Tuning a two-helix minibinder against phosphoribosyl-AMP cyclohydrolase

The starting design was a 64-residue minibinder that laid two helices against phosphoribosyl-AMP cyclohydrolase, an enzyme of histidine biosynthesis. Nothing here was measured; all structures and outcomes are computed predictions.

Target sequence: MSEQSAPSPTPAAELSSDPASPLPQEIASALKRDSSGLVAAIVQQHDTNEVLMLGWMDDEALHRTMTSGRVTFYSRSRQEYWRKGDTSGHVQFVKSVALDCDGDALLIRVDQIGAACHTGTRTCFDGRDFTVVTGHRE

Starting binder: GEEEEEEEEERRRREQRIVRELLRAAREYYRREYPGGEGSEREREFLRTRREVAENFLRQLRNR

Predicted complex (target, then binder):
């Protein structure tokens, strides 16, 4: 059987006739998902506050993230879940999860082992600044 | 008042139920990941950390 798991281990799926959310209803109802059923997940190093990367989660990915201690994302293009660090060893250990005020973005604070980005950099934003005209307070 | 206290108590019970549900799933995950670790100190630490994550998340939702 593949490592991709069904929406187990949610007992709620056993109590429902539809493969509904594995999240408690109170949490599931707070999410404002996009048209593909996903919520953006901003991943931040818990002690330095550096923004490491952006990923996407459906209800199952969020449930896994909240219950396993490791960040799990959903890949729309590959139609699969991926637990950060399974291949590279660059694990993201979950320290906290928060939902923004509109419910359409998650903030996942982590202890990031090694590089967060598949390119090998600590963050996915390292070295990628555009030149801009900066704003100033008047 | 008494009505405000009743609403707060109901919210606390609801949040406790949610935390228990998440921890049940976390315990199942742990035991699947680490066969033979049932009842260990490592399991208790894992669950304590997951409780903290869950409780912090619910506190954040309450303040929305």
């Amino acid at each position: 059987m593949s490592e991709q798991s069904a929406p187990s281990p949610t007992p709620a799926a056993e109590l429902s006739s539809d493969p509904a959310s594995p999240l408690p209803q109170e949490i599931a109802s707070a999410l404002k998902r996009d048209s593909s059923g996903l919520v953006a997940a901003i991943v931040q190093q818990h002690d330095t506050n550096e923004v490491l990367m952006l990923g996407w989660m459906d209800d199952e990915a969020l449930h896994r993230t909240m219950t396993s201690g490791r960040v799990t994302f959903y890949s729309r293009s590959r139609q699969e879940y991926w637990r950060k660090g399974d291949t590279s060893g660059h694990v993201q250990f979950v320290k906290s999860v928060a939902l923004d005020c509109d419910g359409d973005a998650l903030l996942i604070r982590v202890d990031q082992i090694g590089a967060a980005c598949h390119t090998g950099t600590r963050t996915c934003f390292d070295g990628r600044d555009f030149t801009v005209v900066t704003g100033h307070r008047e | 008042g008494e009505e405000e206290e009743e609403e707060e108590e109901e919210r606390r019970r609801r949040e406790q139920r949610i935390v228990r549900e998440l921890l049940r799933a976390a315990r199942e995950y742990y035991r699947r990941e680490y066969p033979g670790g049932e009842g260990s100190e490592r399991e208790r630490e894992f669950l304590r950390t997951r409780r903290e994550v869950a409780e912090n998340f619910l506190r954040q939702l309450r303040n929305r």

The binder's first helix ran past target P24, E26 and T67, and its Y29 and E33 reached target R83 through a hydrogen bond and a salt bridge. The second helix crossed target T67 to G69 and followed the strand from target V94 to L99, with binder F57 nestled among target I27, M66, V97, A98 and L99. Edits always refer to the binder, and the starting design served as the initial running best.

Trial 1 made A54I, F57L and Q60S in the second helix and was predicted to improve binding. L57 kept most of the phenylalanine's nonpolar neighbours, giving up target L99 but adding a backbone-to-backbone hydrogen bond with target V97. Binder N56 also bonded to that backbone, S60 preserved the glutamine's bond to the backbone of target L99, and I54 just reached target M66. Smaller side chains at 57 and 60 may have let the helix settle against the strand, though no edit was tested alone. All three were carried forward.

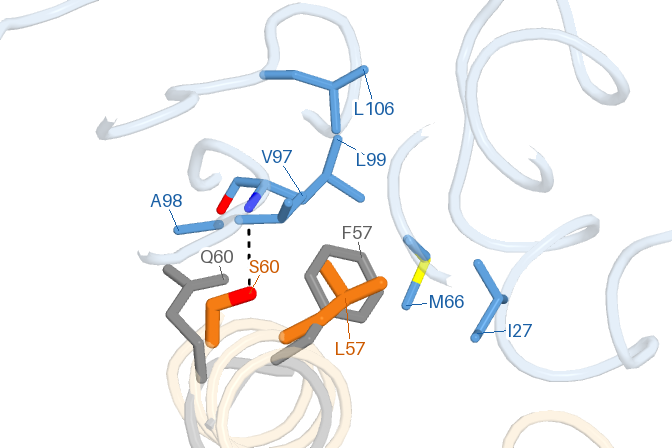
F57L and Q60S near target I27, M66 and V97 to L99, with old side chains in gray, new ones in orange and target residues in blue. In every panel, a dashed line is a polar contact in that particular model; the description keeps to bonds found in a majority of the models.

Trial 2 tried A26Y and N56W, and the pair was predicted to impair binding severely. The variant had no reliable placement on the target. A26 had rested against target T67, and N56 had bonded to the backbone of target V97. Either aromatic ring could have been too bulky for such close quarters.

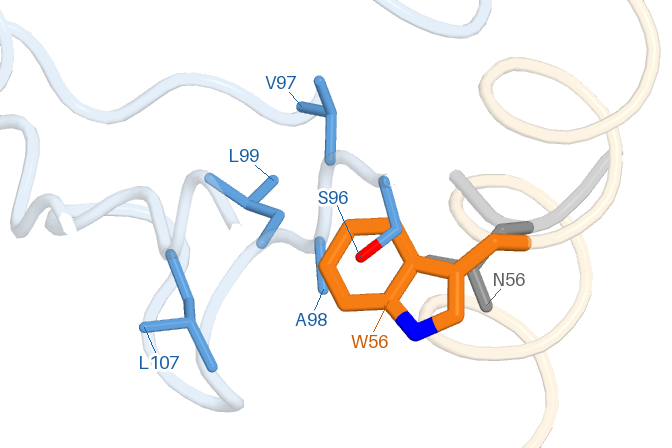
N56W laid onto the earlier design's pose, beside target S96 to L99.

Trial 3 combined R14A with L57F and left predicted binding about the same. Position 14, in the first helix, only grazed target E26 with either side chain. F57 regained target L99, while the bonds from positions 56 and 57 to the backbone of target V97 disappeared. Extra packing may have offset the lost hydrogen bonds. The running best kept R14 and L57.

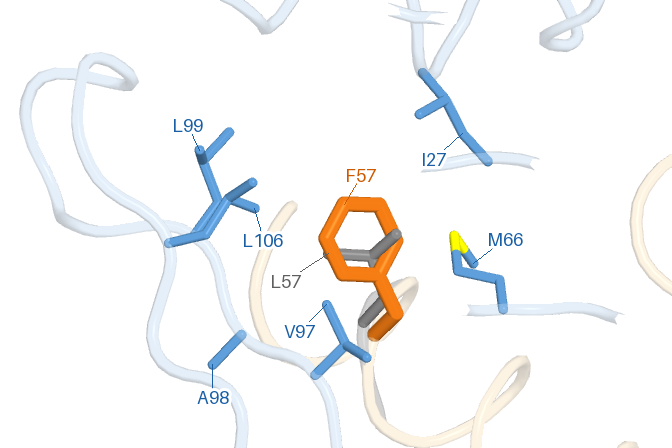
L57F among target I27, M66, V97, L99 and L106.

In trial 4, R14P, R17L and R50H were predicted to impair binding heavily. No convincing complex emerged. R14 and R17 had been making little or no contact, but proline tends to disrupt a helix from within. In the second helix, histidine might also have failed to reproduce the long, flexible R50's packing against target T67 and G69.

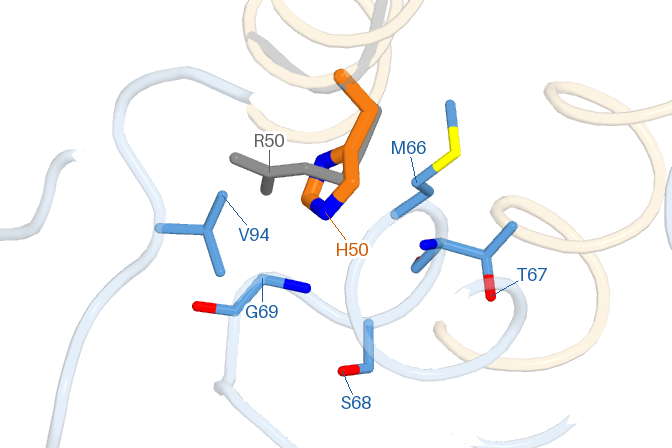
R50H superimposed on the earlier design's pose, near target T67, G69 and V94.

Trial 5 introduced E7S, S60A and R64Q, which were predicted to impair binding sharply. Position 7 stayed clear of the target, and Q64, at the binder's tail, gained bonds to the backbone of target L99 and D100. A60, lacking serine's hydroxyl, lost its bond to target L99, and the bonds from binder N56 and L57 to target V97 vanished too. This suggested that the serine helped hold the helix along the strand.

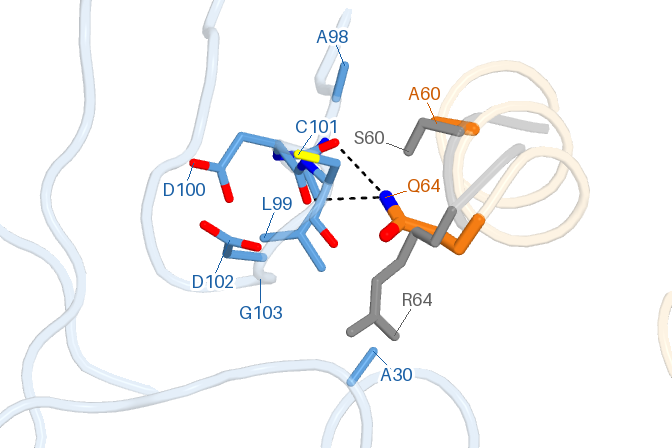
S60A and R64Q beside target A98 to C101.

Trial 6, with R50E, S60R and R64K, was predicted to impair binding greatly. Its position on the target was uncertain, so explanations are tentative. R64K kept the positive charge, whereas R50E reversed a charge beside target T67 and G69, and S60R put a long side chain where a small one had met the strand.

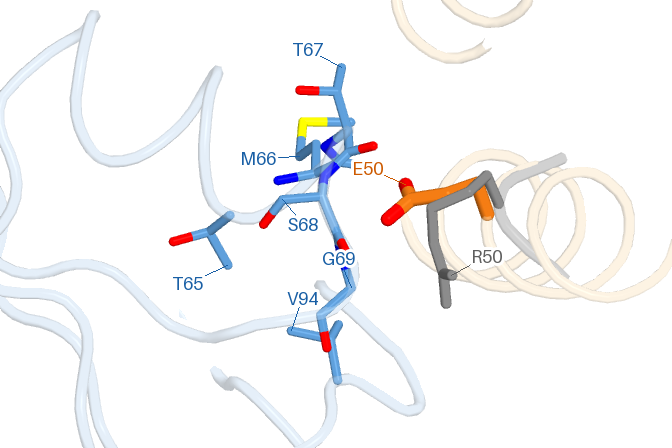
R50E overlaid on the earlier design's pose, near target M66 to G69.

For trial 7 the edits were R17N, N56F and L57W, and they were predicted to impair binding by a wide margin. There was no dependable pose to inspect. R17 had no lasting contact to lose, but N56 and L57 had both bonded to target V97. Phenylalanine cannot make asparagine's side-chain hydrogen bonds, and tryptophan may have overfilled a site that accepted leucine or phenylalanine.

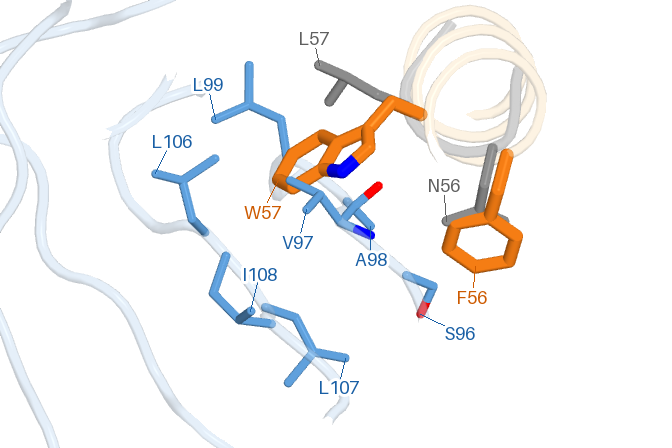
N56F and L57W placed on the earlier design's pose, near target S96 to L99 and L106.

Trial 8 brought together I18L, E21I and F46T and was predicted to impair binding markedly. In the first helix, L18 still lay against target P24 and E26, while I21 lost the glutamate's light touch on target P22 and P24. In the second, T46 no longer reached target S68, and binder Y29 lost its hydrogen bond to target R83. Removing the F46 ring plausibly loosened that end of the interface, although the other edits may have contributed.

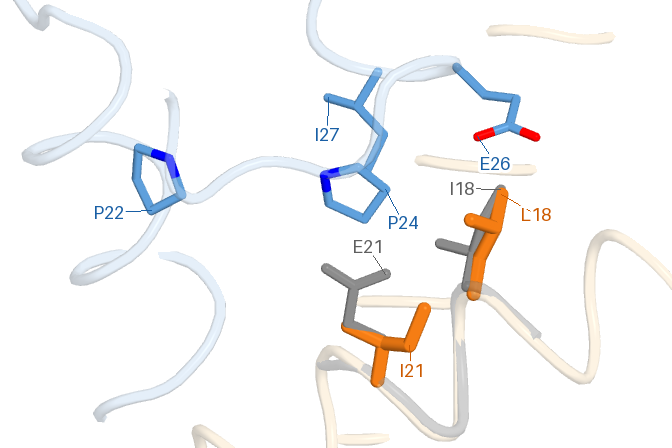
I18L and E21I near target P22, P24 and E26.

Trial 9 tested R11M, E21A and R50M, a set predicted to impair binding. Position 11 was away from the interface, M50 covered target T67 and G69 as arginine had, and A21 gave up only faint contact with target P22 and P24. Those small differences did not clearly explain the decline.

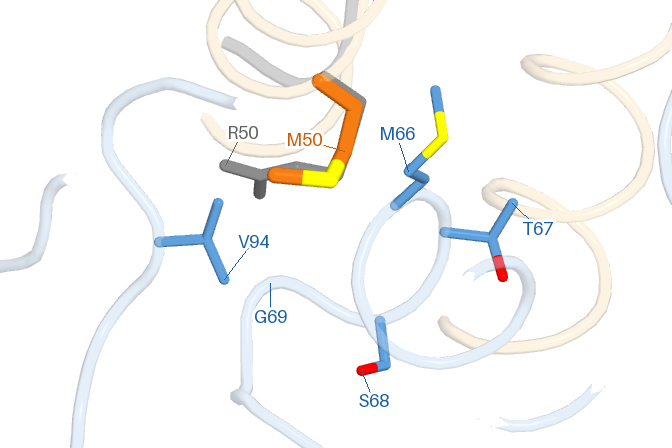
R50M beside target T67, S68 and G69.

Trial 10 paired E21R with L61I and was predicted to improve binding. R21 packed against target P24 and hydrogen-bonded to the backbone of target P22; arginine has both the reach and the donor groups to engage a backbone carbonyl, which glutamate lacks. Near the end of the second helix, I61 kept target I27 and exchanged target L99 for A30, while binder I54 sat more firmly on target M66. The credit could not be divided, and both edits entered the running best.

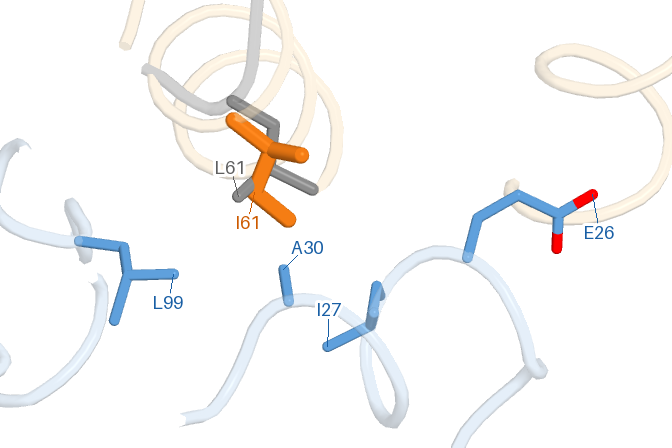
L61I among target I27, A30 and L99.

In trial 11, R13A, I18V and R50M were predicted to improve binding. Position 13 had no stable target contact, and V18 retained target P24 and E26. M50 kept target T67 and G69 but dropped a bond that R50 had by then formed with the backbone of target V94. The contacts offered no clear reason for the gain, and since R50M also featured in trial 9, methionine could not be called beneficial in itself. All three edits were kept.

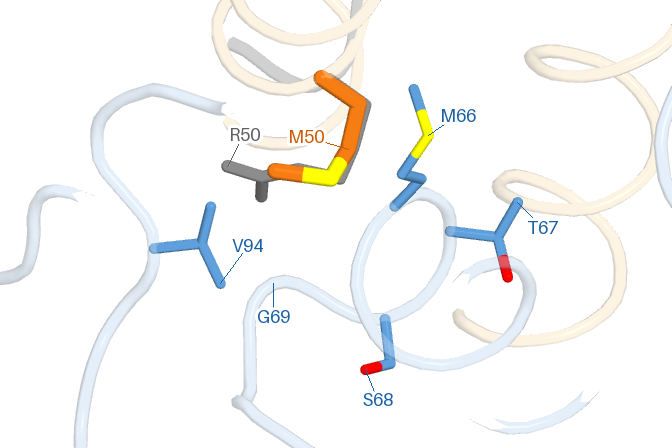
R50M near target T67, G69 and V94.

Trial 12 made Q16E and R64Q, with essentially no predicted change in binding. Position 16, in the first helix, stayed off the target. Q64 kept target C101 and traded packing on target A30 for bonds to the backbone of target L99 and D100, apparently an even exchange. Neither edit was adopted, but the result made R64Q an unlikely cause of the loss in trial 5.

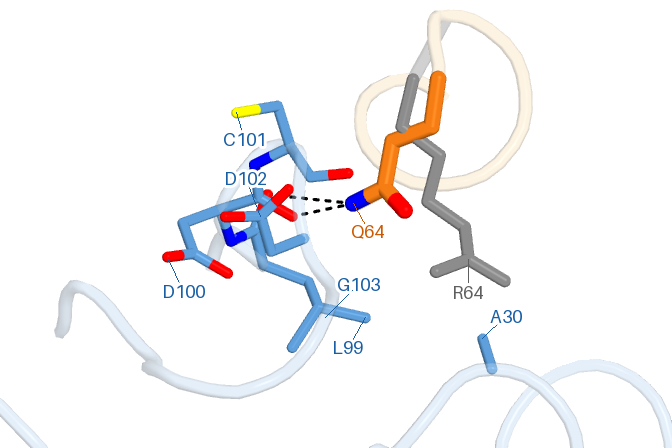
R64Q beside target A30 and L99 to C101.

With A25D, N56S and R64Q, trial 13 was predicted to leave binding roughly unchanged. D25, in the first helix, stayed against target T67 and added a hydrogen bond to target H63. S56 preserved the bond to the backbone of target V97, suggesting that another small polar residue could do asparagine's job. Q64 bonded to the backbone of target D100, while binder I61 lost a contact it had regained with target L99. The running best stayed as it was.

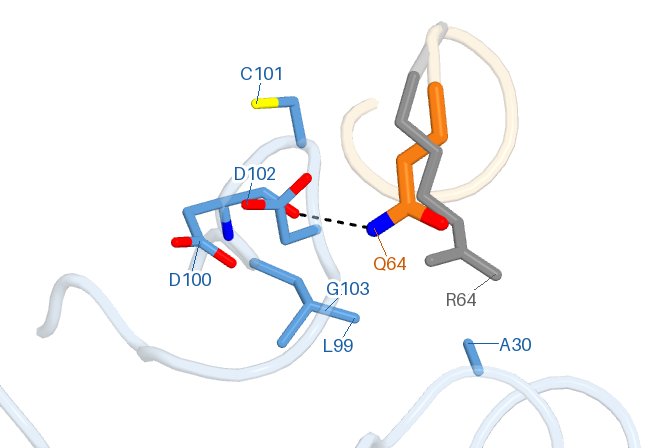
R64Q near target L99, D100 and C101.

Trial 14 applied V18A, M50N and L58K and was predicted to impair binding drastically. The binder could not be placed with confidence. Shortening positions 18 and 50 may have stripped packing from target P24, E26, T67 and G69, while lysine brought a charge to a second-helix position that had brushed the nonpolar target I27.

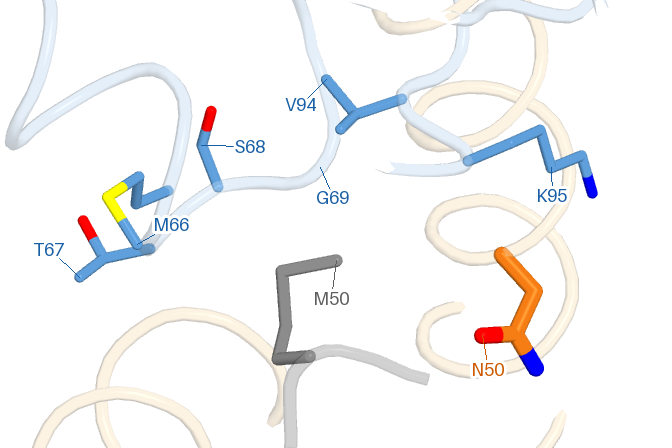
M50N mapped onto the earlier design's pose, near target T67, G69 and V94.

Trial 15 consisted of R14Y, L57I and R64D, together predicted to impair binding strongly. No trustworthy pose resulted. R14 had only skimmed target E26, but L57 was central, and isoleucine's branch next to the backbone might fit poorly against target V97. D64 would also put a negative charge near target D100 and D102. Neither idea was tested separately.

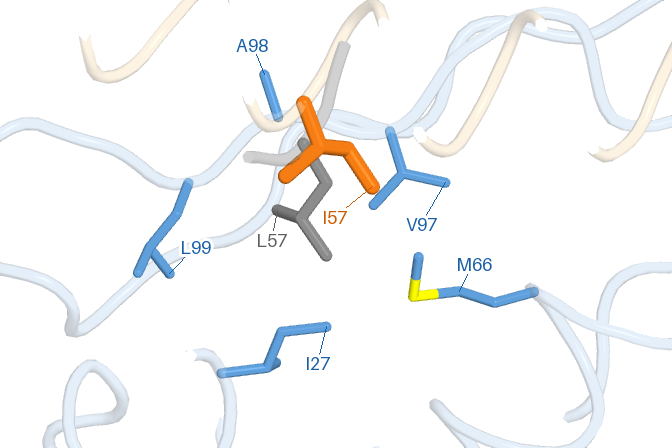
L57I set onto the earlier design's pose, among target I27, M66 and V97 to L99.

In trial 16, E2P, S60A and R64Q were predicted to impair binding substantially. Position 2 remained off the interface, and Q64 bonded to the backbone of target D100. A60 still touched target A98 but lost the bond to target L99, and the backbone bond between binder L57 and target V97 went as well. Because R64Q had been tolerated on this same running best, the missing hydroxyl was the likeliest cause.

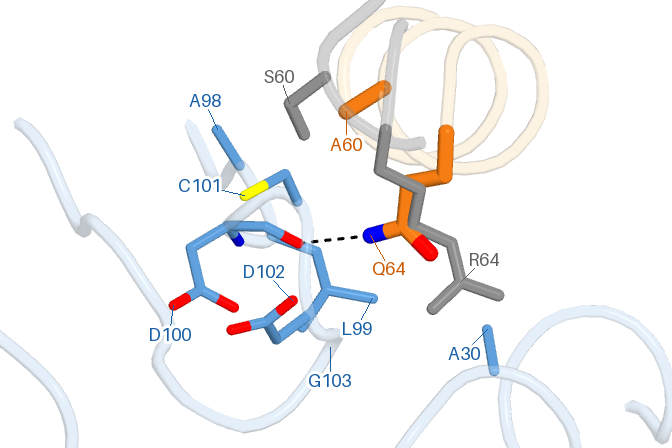
S60A and R64Q along target A98 to D102.

Trial 17 made R21E, L57F and S60A and was predicted to impair binding profoundly. E21 lost the bond to target P22 and only grazed target P24. F57 extended to target L99 and L106, but A60 had no lasting contact, and positions 56 and 57 both lost their bonds to target V97. Broader nonpolar contact apparently could not make up for the missing hydrogen bonds.

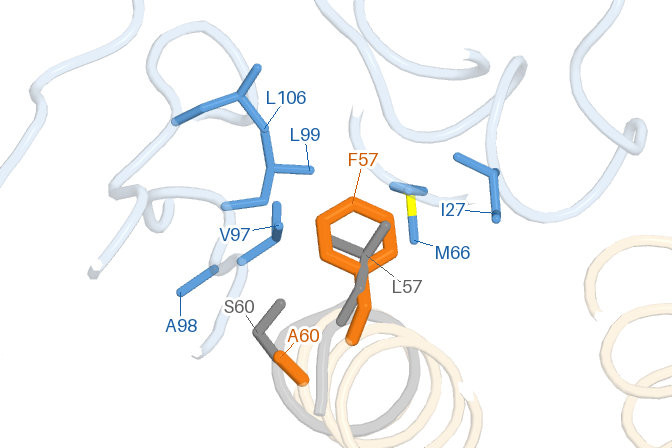
L57F and S60A near target M66, V97 to L99 and L106.

The best design overall came from trial 11 and carried R13A, I18V, E21R, R50M, A54I, F57L, Q60S and L61I. Its interface was modelled with confidence, and it was predicted to bind far better than the start.

Final binder: GEEEEEEEEERRAREQRVVRRLLRAAREYYRREYPGGEGSEREREFLRTMREVIENLLRSIRNR

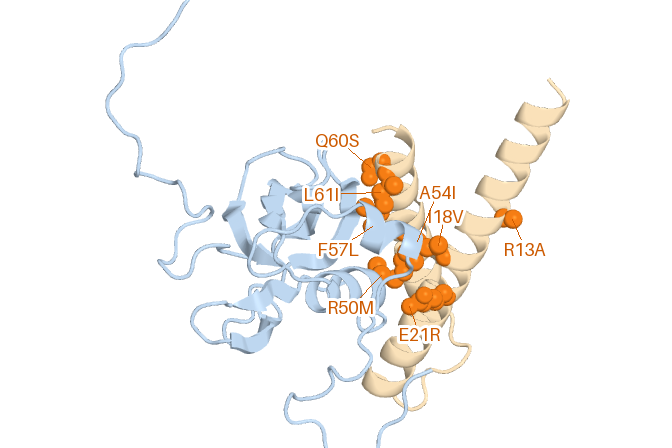
The whole final complex, with the target in pale blue, the binder in pale orange and side chains that differ from the start as orange spheres.

The predictions favored a binder that covered the nonpolar patch around target I27, M66 and V97 while hydrogen-bonding to the adjoining strand's backbone. That meant leucine at binder position 57, with phenylalanine a tolerated alternative, flanked by isoleucines at 54 and 61. It also meant small polar side chains, asparagine or serine at 56 and serine at 60, for the backbone of target V97 and L99. Elsewhere they favored a branched nonpolar residue at 18 and arginine at 21 by target P24, alanine at 26 and a long, flexible methionine or arginine at 50 by target T67, phenylalanine at 46 over target S68, and Y29 and E33 facing target R83. Position 64 accepted arginine or glutamine.

The clearest thing to avoid was alanine at 60, since every variant carrying it was predicted to bind far worse. Aromatic rings at 56, tryptophan or isoleucine at 57, and histidine, glutamate or asparagine at 50 also appeared only in unfavorable predictions, though always alongside other edits that could share the blame.